Minibinder variants against a Rickettsia acyltransferase

The target was Rickettsia acyl-[acyl-carrier-protein]--UDP-N-acetylglucosamine O-acyltransferase, or possibly one domain of it.

Target sequence: MSNTPKLENHYNKLLQDIMLKTLEQNKTLETYLIQEDFSSTLDELQKINAQLEEYCKIFALLERIKTELAEEDKVYN

Starting binder: SKEEIKLLKEIAKTNKEIIEKVVKAQELRKEGDPENEEIIKEIYKEAKKKEKEANKLLKKLLKLVKAN

Co-folded model of the target and the binder:
């Protein structure tokens, strides 16, 4: 196995884990909305938004890595 | 993929709408007018509907991430 698929698999696993955590946090958010708990609702939304920001960062890293490897192949080919 | 980016943007938009709704409900509650309580209840019902929308989008995103 080459290093590129292993690194891609690692980042894809991280993305999956972030989404699973975010789904769990959404269940918690529903409870706070039912309780009309403003402070808890806002805090949980901030945590969810932080998870989505982390997802975007990892997704961007993965896309940059794919782009850099494609450019290296052209140069050394 | 482009579909993942689209889902992320829609989830962020939905979460922003939930925040706006609960902020409005809190402002109404701070006014202390008992007539606002019915409005506040309706706002939280709408926020719950938006939360369910976000959950559906998250499940779609998870399926895409699992498919690689």

Every structure and effect described here came from computational prediction rather than measurement.

Variant 1. Leu8→Phe replaced a leucine in the binder's first helix that rested against target Tyr55. Predicted outcome: loss of affinity. The variant could not be placed reliably on the target, so no new contacts could be read. A rigid aromatic ring may have been too bulky here. The starting binder remained the working design.

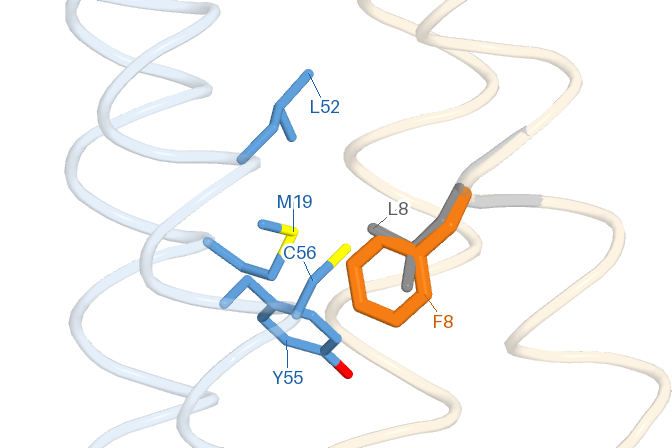
Leu8→Phe overlaid on the earlier pose, with the old side chain in gray, the new one in orange, and target Met19, Leu52, Tyr55 and Cys56 in blue. Each close-up shows one of several predicted models, with close polar atoms joined by dashes; the discussion ignores those that don't recur across predictions.

Variant 2. Val22→Leu lengthened a first-helix side chain that touched target Phe38 and Thr41. There was reason to expect weaker binding, and valine stayed. No dependable binding arrangement emerged, but leucine's longer reach may have crowded a closely fitted spot.

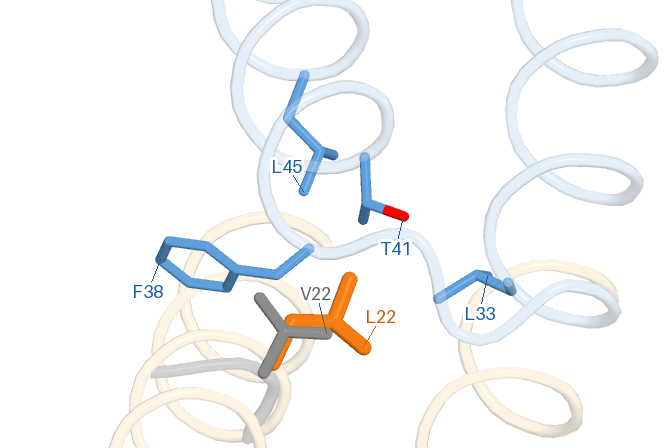
Val22→Leu overlaid on the earlier pose, near target Leu33, Phe38, Thr41 and Leu45.

Variant 3. Asn15→His changed a first-helix residue lying against target Leu45. In terms of predicted binding, it was an improvement over the working design. Histidine kept that contact, reached target Ile48 and formed a hydrogen bond to target Asn26. Its ring probably suited this mixed patch by offering both a flat packing surface and polar nitrogens. Elsewhere, binder Leu8 met target Cys56, while binder Glu4 came near the similarly charged target Glu63. His15 was carried forward.

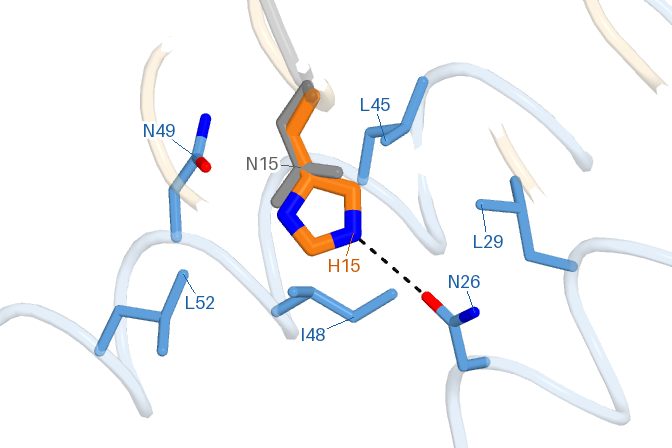
Asn15→His among target Asn26, Leu29, Leu45, Ile48, Asn49 and Leu52.

Variant 4. Gln26→Leu replaced a first-helix glutamine that leaned on target Phe38. Predicted outcome: a large loss of affinity. The modelled complex was too uncertain for contacts to explain the loss. The position may need glutamine's unbranched stem or water-compatible tip, despite its aromatic neighbor. Glutamine was retained.

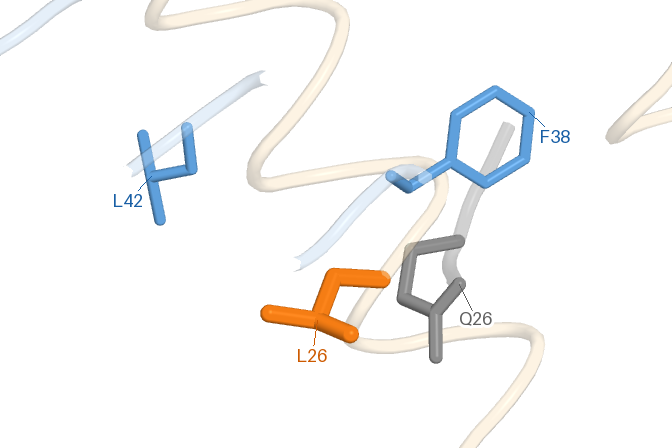
Gln26→Leu beside target Phe38 and Leu42.

Variant 5. Tyr44→Lys, in the binder's second helix, removed a ring that lay against target Leu33 and Glu36. There was reason to expect much stronger binding. Lysine formed a salt bridge with target Glu36 and a hydrogen bond to the backbone of target Ile34, and touched both residues. A flexible, positive side chain plausibly suited this acidic loop and the adjoining helix end.

The surrounding fit also shifted, which may have contributed. Binder Val22 and Val23 reached target Leu42, and binder Ala25 met target Phe38. Binder Lys48 left target Ile34, and binder Glu51 left target Leu29 and Leu33. Lys44 joined the working design.

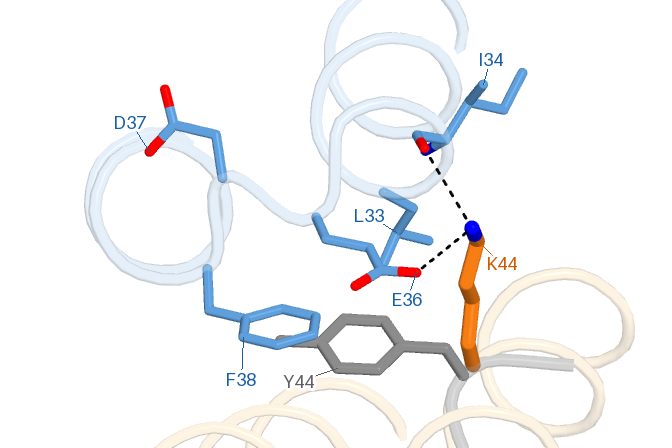
Tyr44→Lys with target Leu33, Ile34, Glu36, Asp37 and Phe38.

Variant 6. Glu51→Gln and Leu61→Phe were made together in the second helix. The glutamate had been near the like charge of target Glu30, and the leucine had touched target Met19 and Tyr55. In terms of predicted binding, the pair was neither a gain nor a loss. Gln51 hydrogen-bonded with target Asn26 and lay against Glu30, while Phe61 kept leucine's partners. Binder Glu4 moved away from target Phe59 and Glu63, and binder Gln26 lost target Phe38. Reduced repulsion may have been offset by lost packing, though the two replacements could not be judged separately. Neither was kept.

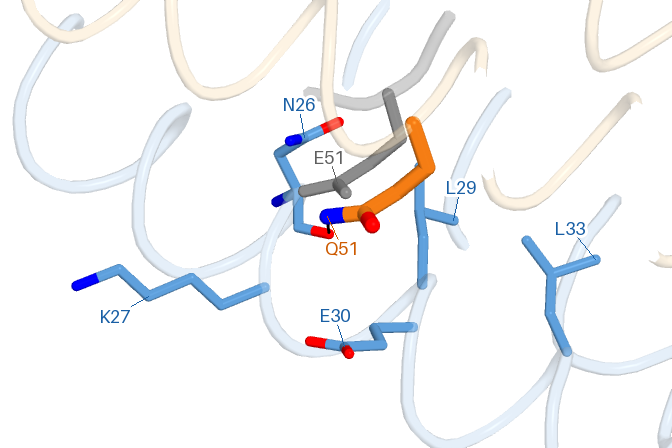
Glu51→Gln near target Asn26, Lys27, Leu29, Glu30 and Leu33.

Variant 7. Val22→Gly removed the side chain that now touched target Phe38, Thr41 and Leu42. Predicted outcome: a large loss of affinity. No trustworthy placement of the binder resulted. Glycine offers almost no packing surface and tends to loosen helices, and either effect could have mattered. Valine stayed.

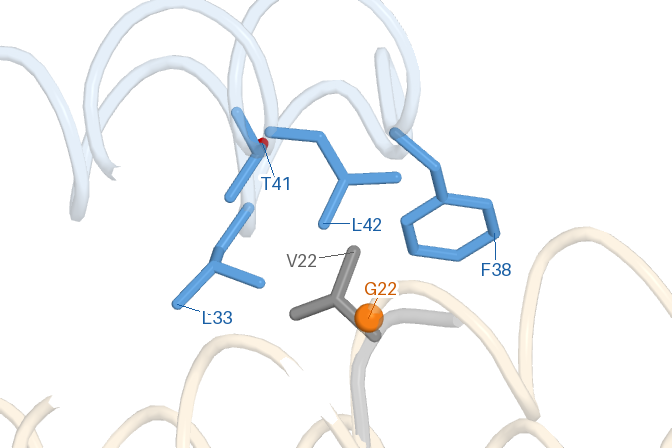
Val22→Gly overlaid on the earlier pose, with target Leu33, Phe38, Thr41 and Leu42.

Variant 8. Val22→Ile added one carbon to the same valine beside target Phe38, Thr41 and Leu42. Binding was expected to be weaker. Isoleucine kept those partners and reached target Leu33, but binder Gln26 lost its contact with target Phe38. As with leucine, extra bulk probably disturbed the local fit, even though it touched more of the target. The replacement was dropped.

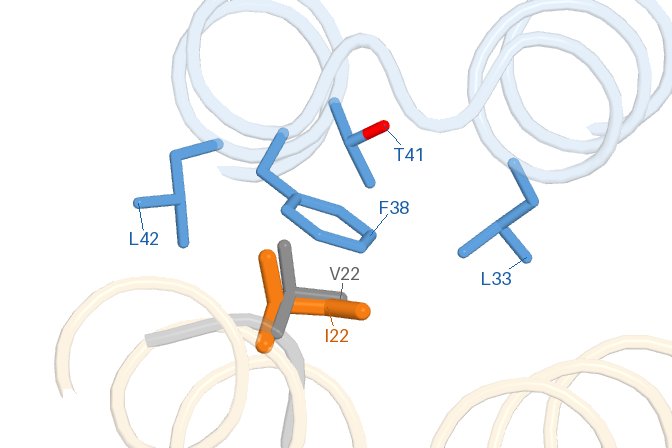
Val22→Ile among target Leu33, Phe38, Thr41 and Leu42.

Variant 9. Asn55→Ser shortened a second-helix residue that both touched and hydrogen-bonded to target Asn26. In terms of predicted binding, it was level with the working design. Serine preserved the hydrogen bond without the packing, suggesting that a small polar group was sufficient. Asparagine was retained.

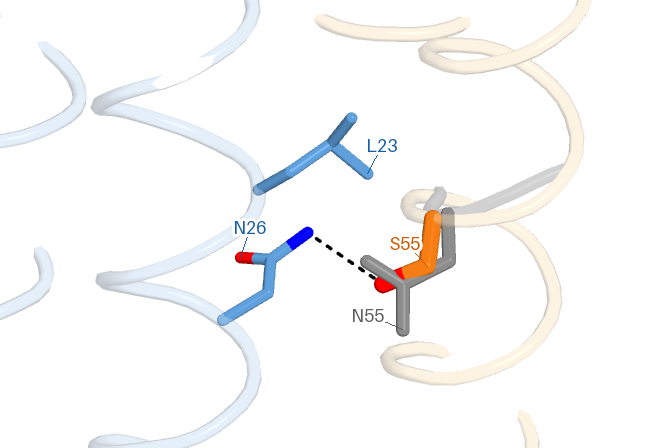
Asn55→Ser beside target Leu23 and Asn26.

Variant 10. Lys44→Ile was combined with Val65→Leu. The lysine had engaged target Ile34 and Glu36, and the valine, late in the second helix, had touched target Gln16. Predicted outcome: essentially no change in affinity. Ile44 gave up the salt bridge and hydrogen bond but rested against target Glu36 and Phe38. Leu65 touched target Leu15, Gln16 and Tyr55, and its backbone hydrogen-bonded to target Asn12. Gains at one site may have balanced losses at the other, or isoleucine may have served adequately on its own. Neither was carried forward.

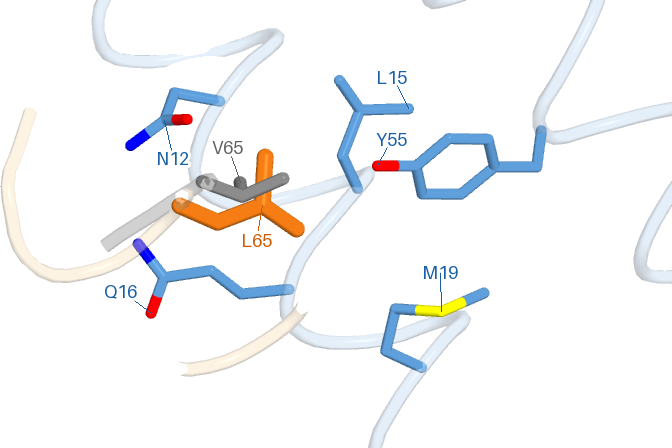
Val65→Leu with target Asn12, Leu15, Gln16, Met19 and Tyr55.

Variant 11. Val23→Ala and Leu61→Met changed one residue in each helix. The valine had touched target Leu42, and the leucine target Met19 and Tyr55. There was reason to expect stronger binding from the pair. Ala23 only grazed Leu42, while Met61 kept leucine's partners, so the contacts did not explain the gain. Flexible methionine may have settled more comfortably, or alanine may have eased crowding, but neither could be credited alone. Both entered the working design.

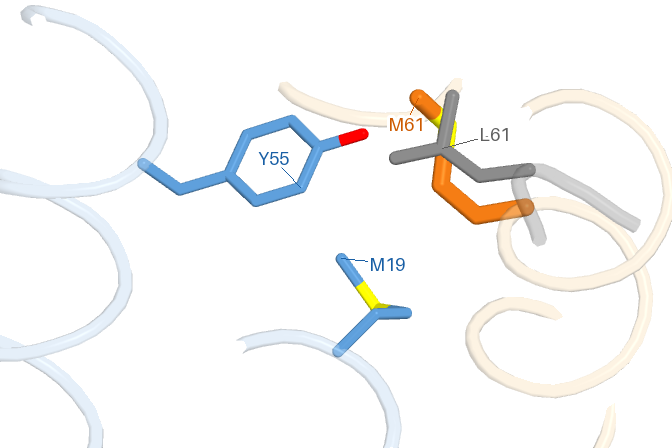
Leu61→Met beside target Met19 and Tyr55.

Variant 12. Arg29→Lys exchanged a first-helix residue that formed a salt bridge with target Glu36. In terms of predicted binding, it was neither a step forward nor a step back. Lysine kept the bridge, hydrogen-bonded to the backbone of Glu36 and touched target Phe38. Target Glu30 gained a salt bridge with binder Lys52 and lost packing with binder Glu51. Either positive side chain appeared adequate, and arginine stayed.

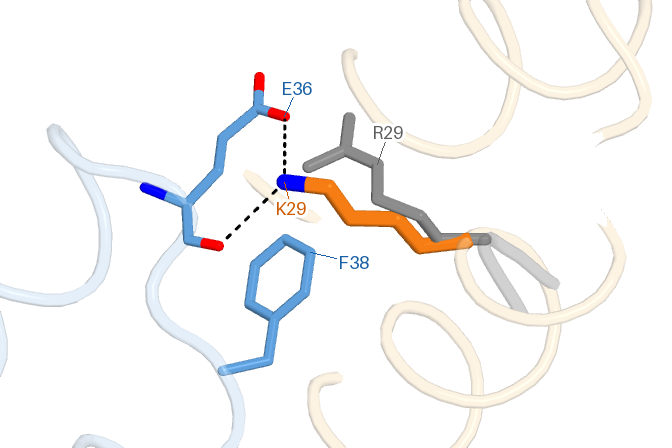
Arg29→Lys near target Glu36 and Phe38.

Variant 13. Val22→Ala trimmed the valine lying against target Phe38, Thr41 and Leu42. Predicted outcome: no appreciable change in affinity. Alanine held Thr41 and Leu42, and binder Ile19 also reached Leu42. Target Phe38 lost contact with binder positions 22 and 26, as did target Leu52 with binder Ile11. Unlike glycine, alanine probably preserved enough packing and helix stability, without the crowding of larger residues. Valine was retained.

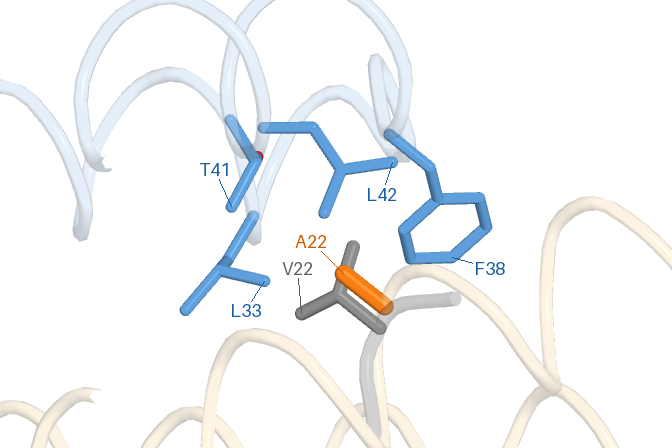
Val22→Ala among target Leu33, Phe38, Thr41 and Leu42.

Variant 14. Ser1→Glu altered the binder's first residue, which lay outside the helix and only brushed target Phe59 and Glu63. Binding was expected to be neither stronger nor weaker. Glutamate found no lasting partner, and binder Ile11 lost target Leu52. The terminus was probably too peripheral to matter much, and serine stayed.

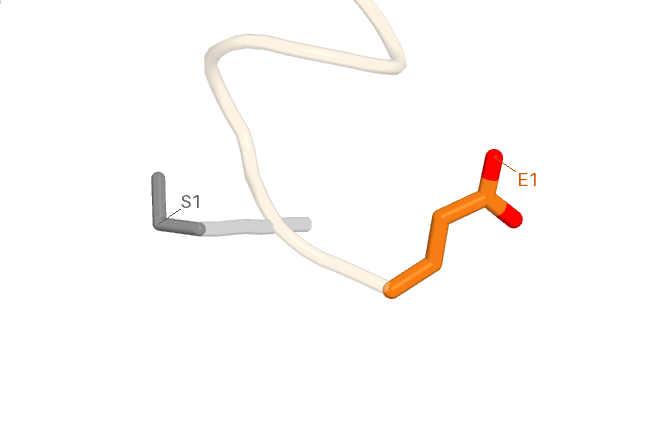
Ser1→Glu with the earlier binder overlaid on the new pose and no target residue near enough to draw.

Variant 15. Ile18→Tyr and Ala47→Asp replaced a first-helix residue touching target Leu45 and a second-helix residue touching target Leu33. In terms of predicted binding, the pair was a large step backward. Tyr18 still met Leu45, but Asp47 scarcely reached Leu33. Binder His15 lost target Leu45, and binder Lys44 lost its packing and hydrogen bond with target Ile34. New contacts from binder Leu8, Arg29 and Asn55 did not compensate. The bulky tyrosine may have displaced His15, and aspartate's charge may have been costly beside a leucine, but their effects were not separated. Both were discarded.

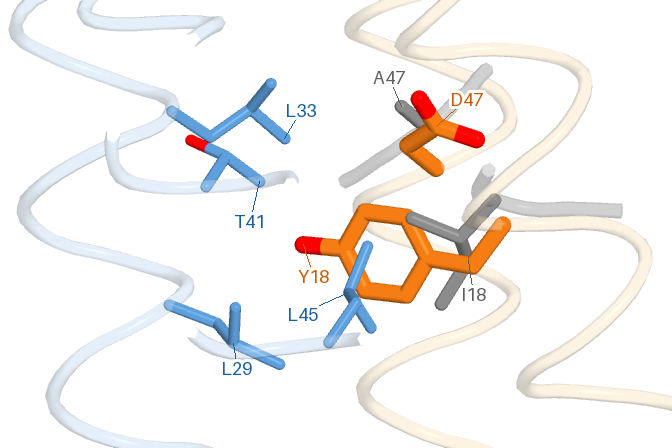
Ile18→Tyr and Ala47→Asp with target Leu29, Leu33, Thr41 and Leu45.

Variant 16. Ala23→Gly removed a methyl group that only grazed target Leu42. Predicted outcome: about the same affinity. Glycine remained in marginal contact with Leu42. Position 23 probably contributed little packing, which would explain why it tolerated glycine when position 22 did not. Alanine was retained.

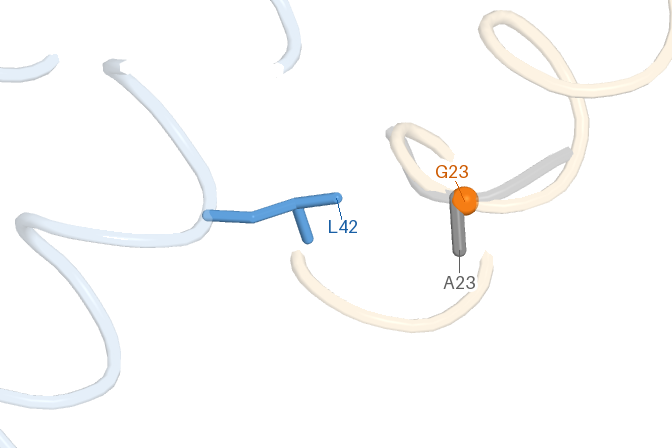
Ala23→Gly beside target Leu42.

The best design overall was variant 11, carrying Asn15→His, Val23→Ala, Tyr44→Lys and Leu61→Met. It was predicted to bind much more strongly than the starting binder, and its interface was modelled with confidence.

Final binder: SKEEIKLLKEIAKTHKEIIEKVAKAQELRKEGDPENEEIIKEIKKEAKKKEKEANKLLKKMLKLVKAN

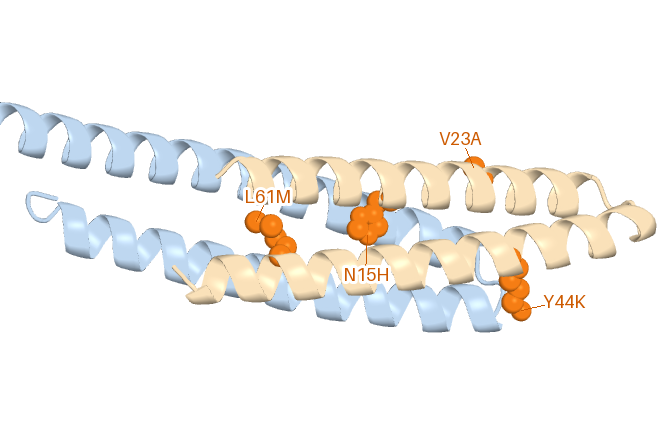
The whole final complex, with the target in pale blue, the binder in pale orange and the side chains that differ from the start as orange spheres.

The predictions favored a largely nonpolar face spread over both binder helices. In the first, Ile5, Leu8 and Ile11 met target Phe59, Tyr55 and Leu52, respectively, while Ile18 and Ile19 covered target Leu45. In the second, Ala47 met target Leu33, and Leu58, Met61, Leu62 and Val65 lined the target helix from Leu15 to Asn26.

Around that face, they favored histidine at binder position 15, linking target Asn26 to Leu45 and Ile48, and lysine over tyrosine at 44, beside target Ile34 and Glu36. Either arginine or lysine served at binder position 29, and either asparagine or serine at 55. Position 22 suited a small nonpolar side chain, valine or alanine, and Ala23 with Met61 was favored as a pair. The predictions argued against phenylalanine at 8, against glycine, leucine or isoleucine at 22, against leucine at 26, and against Tyr18 combined with Asp47.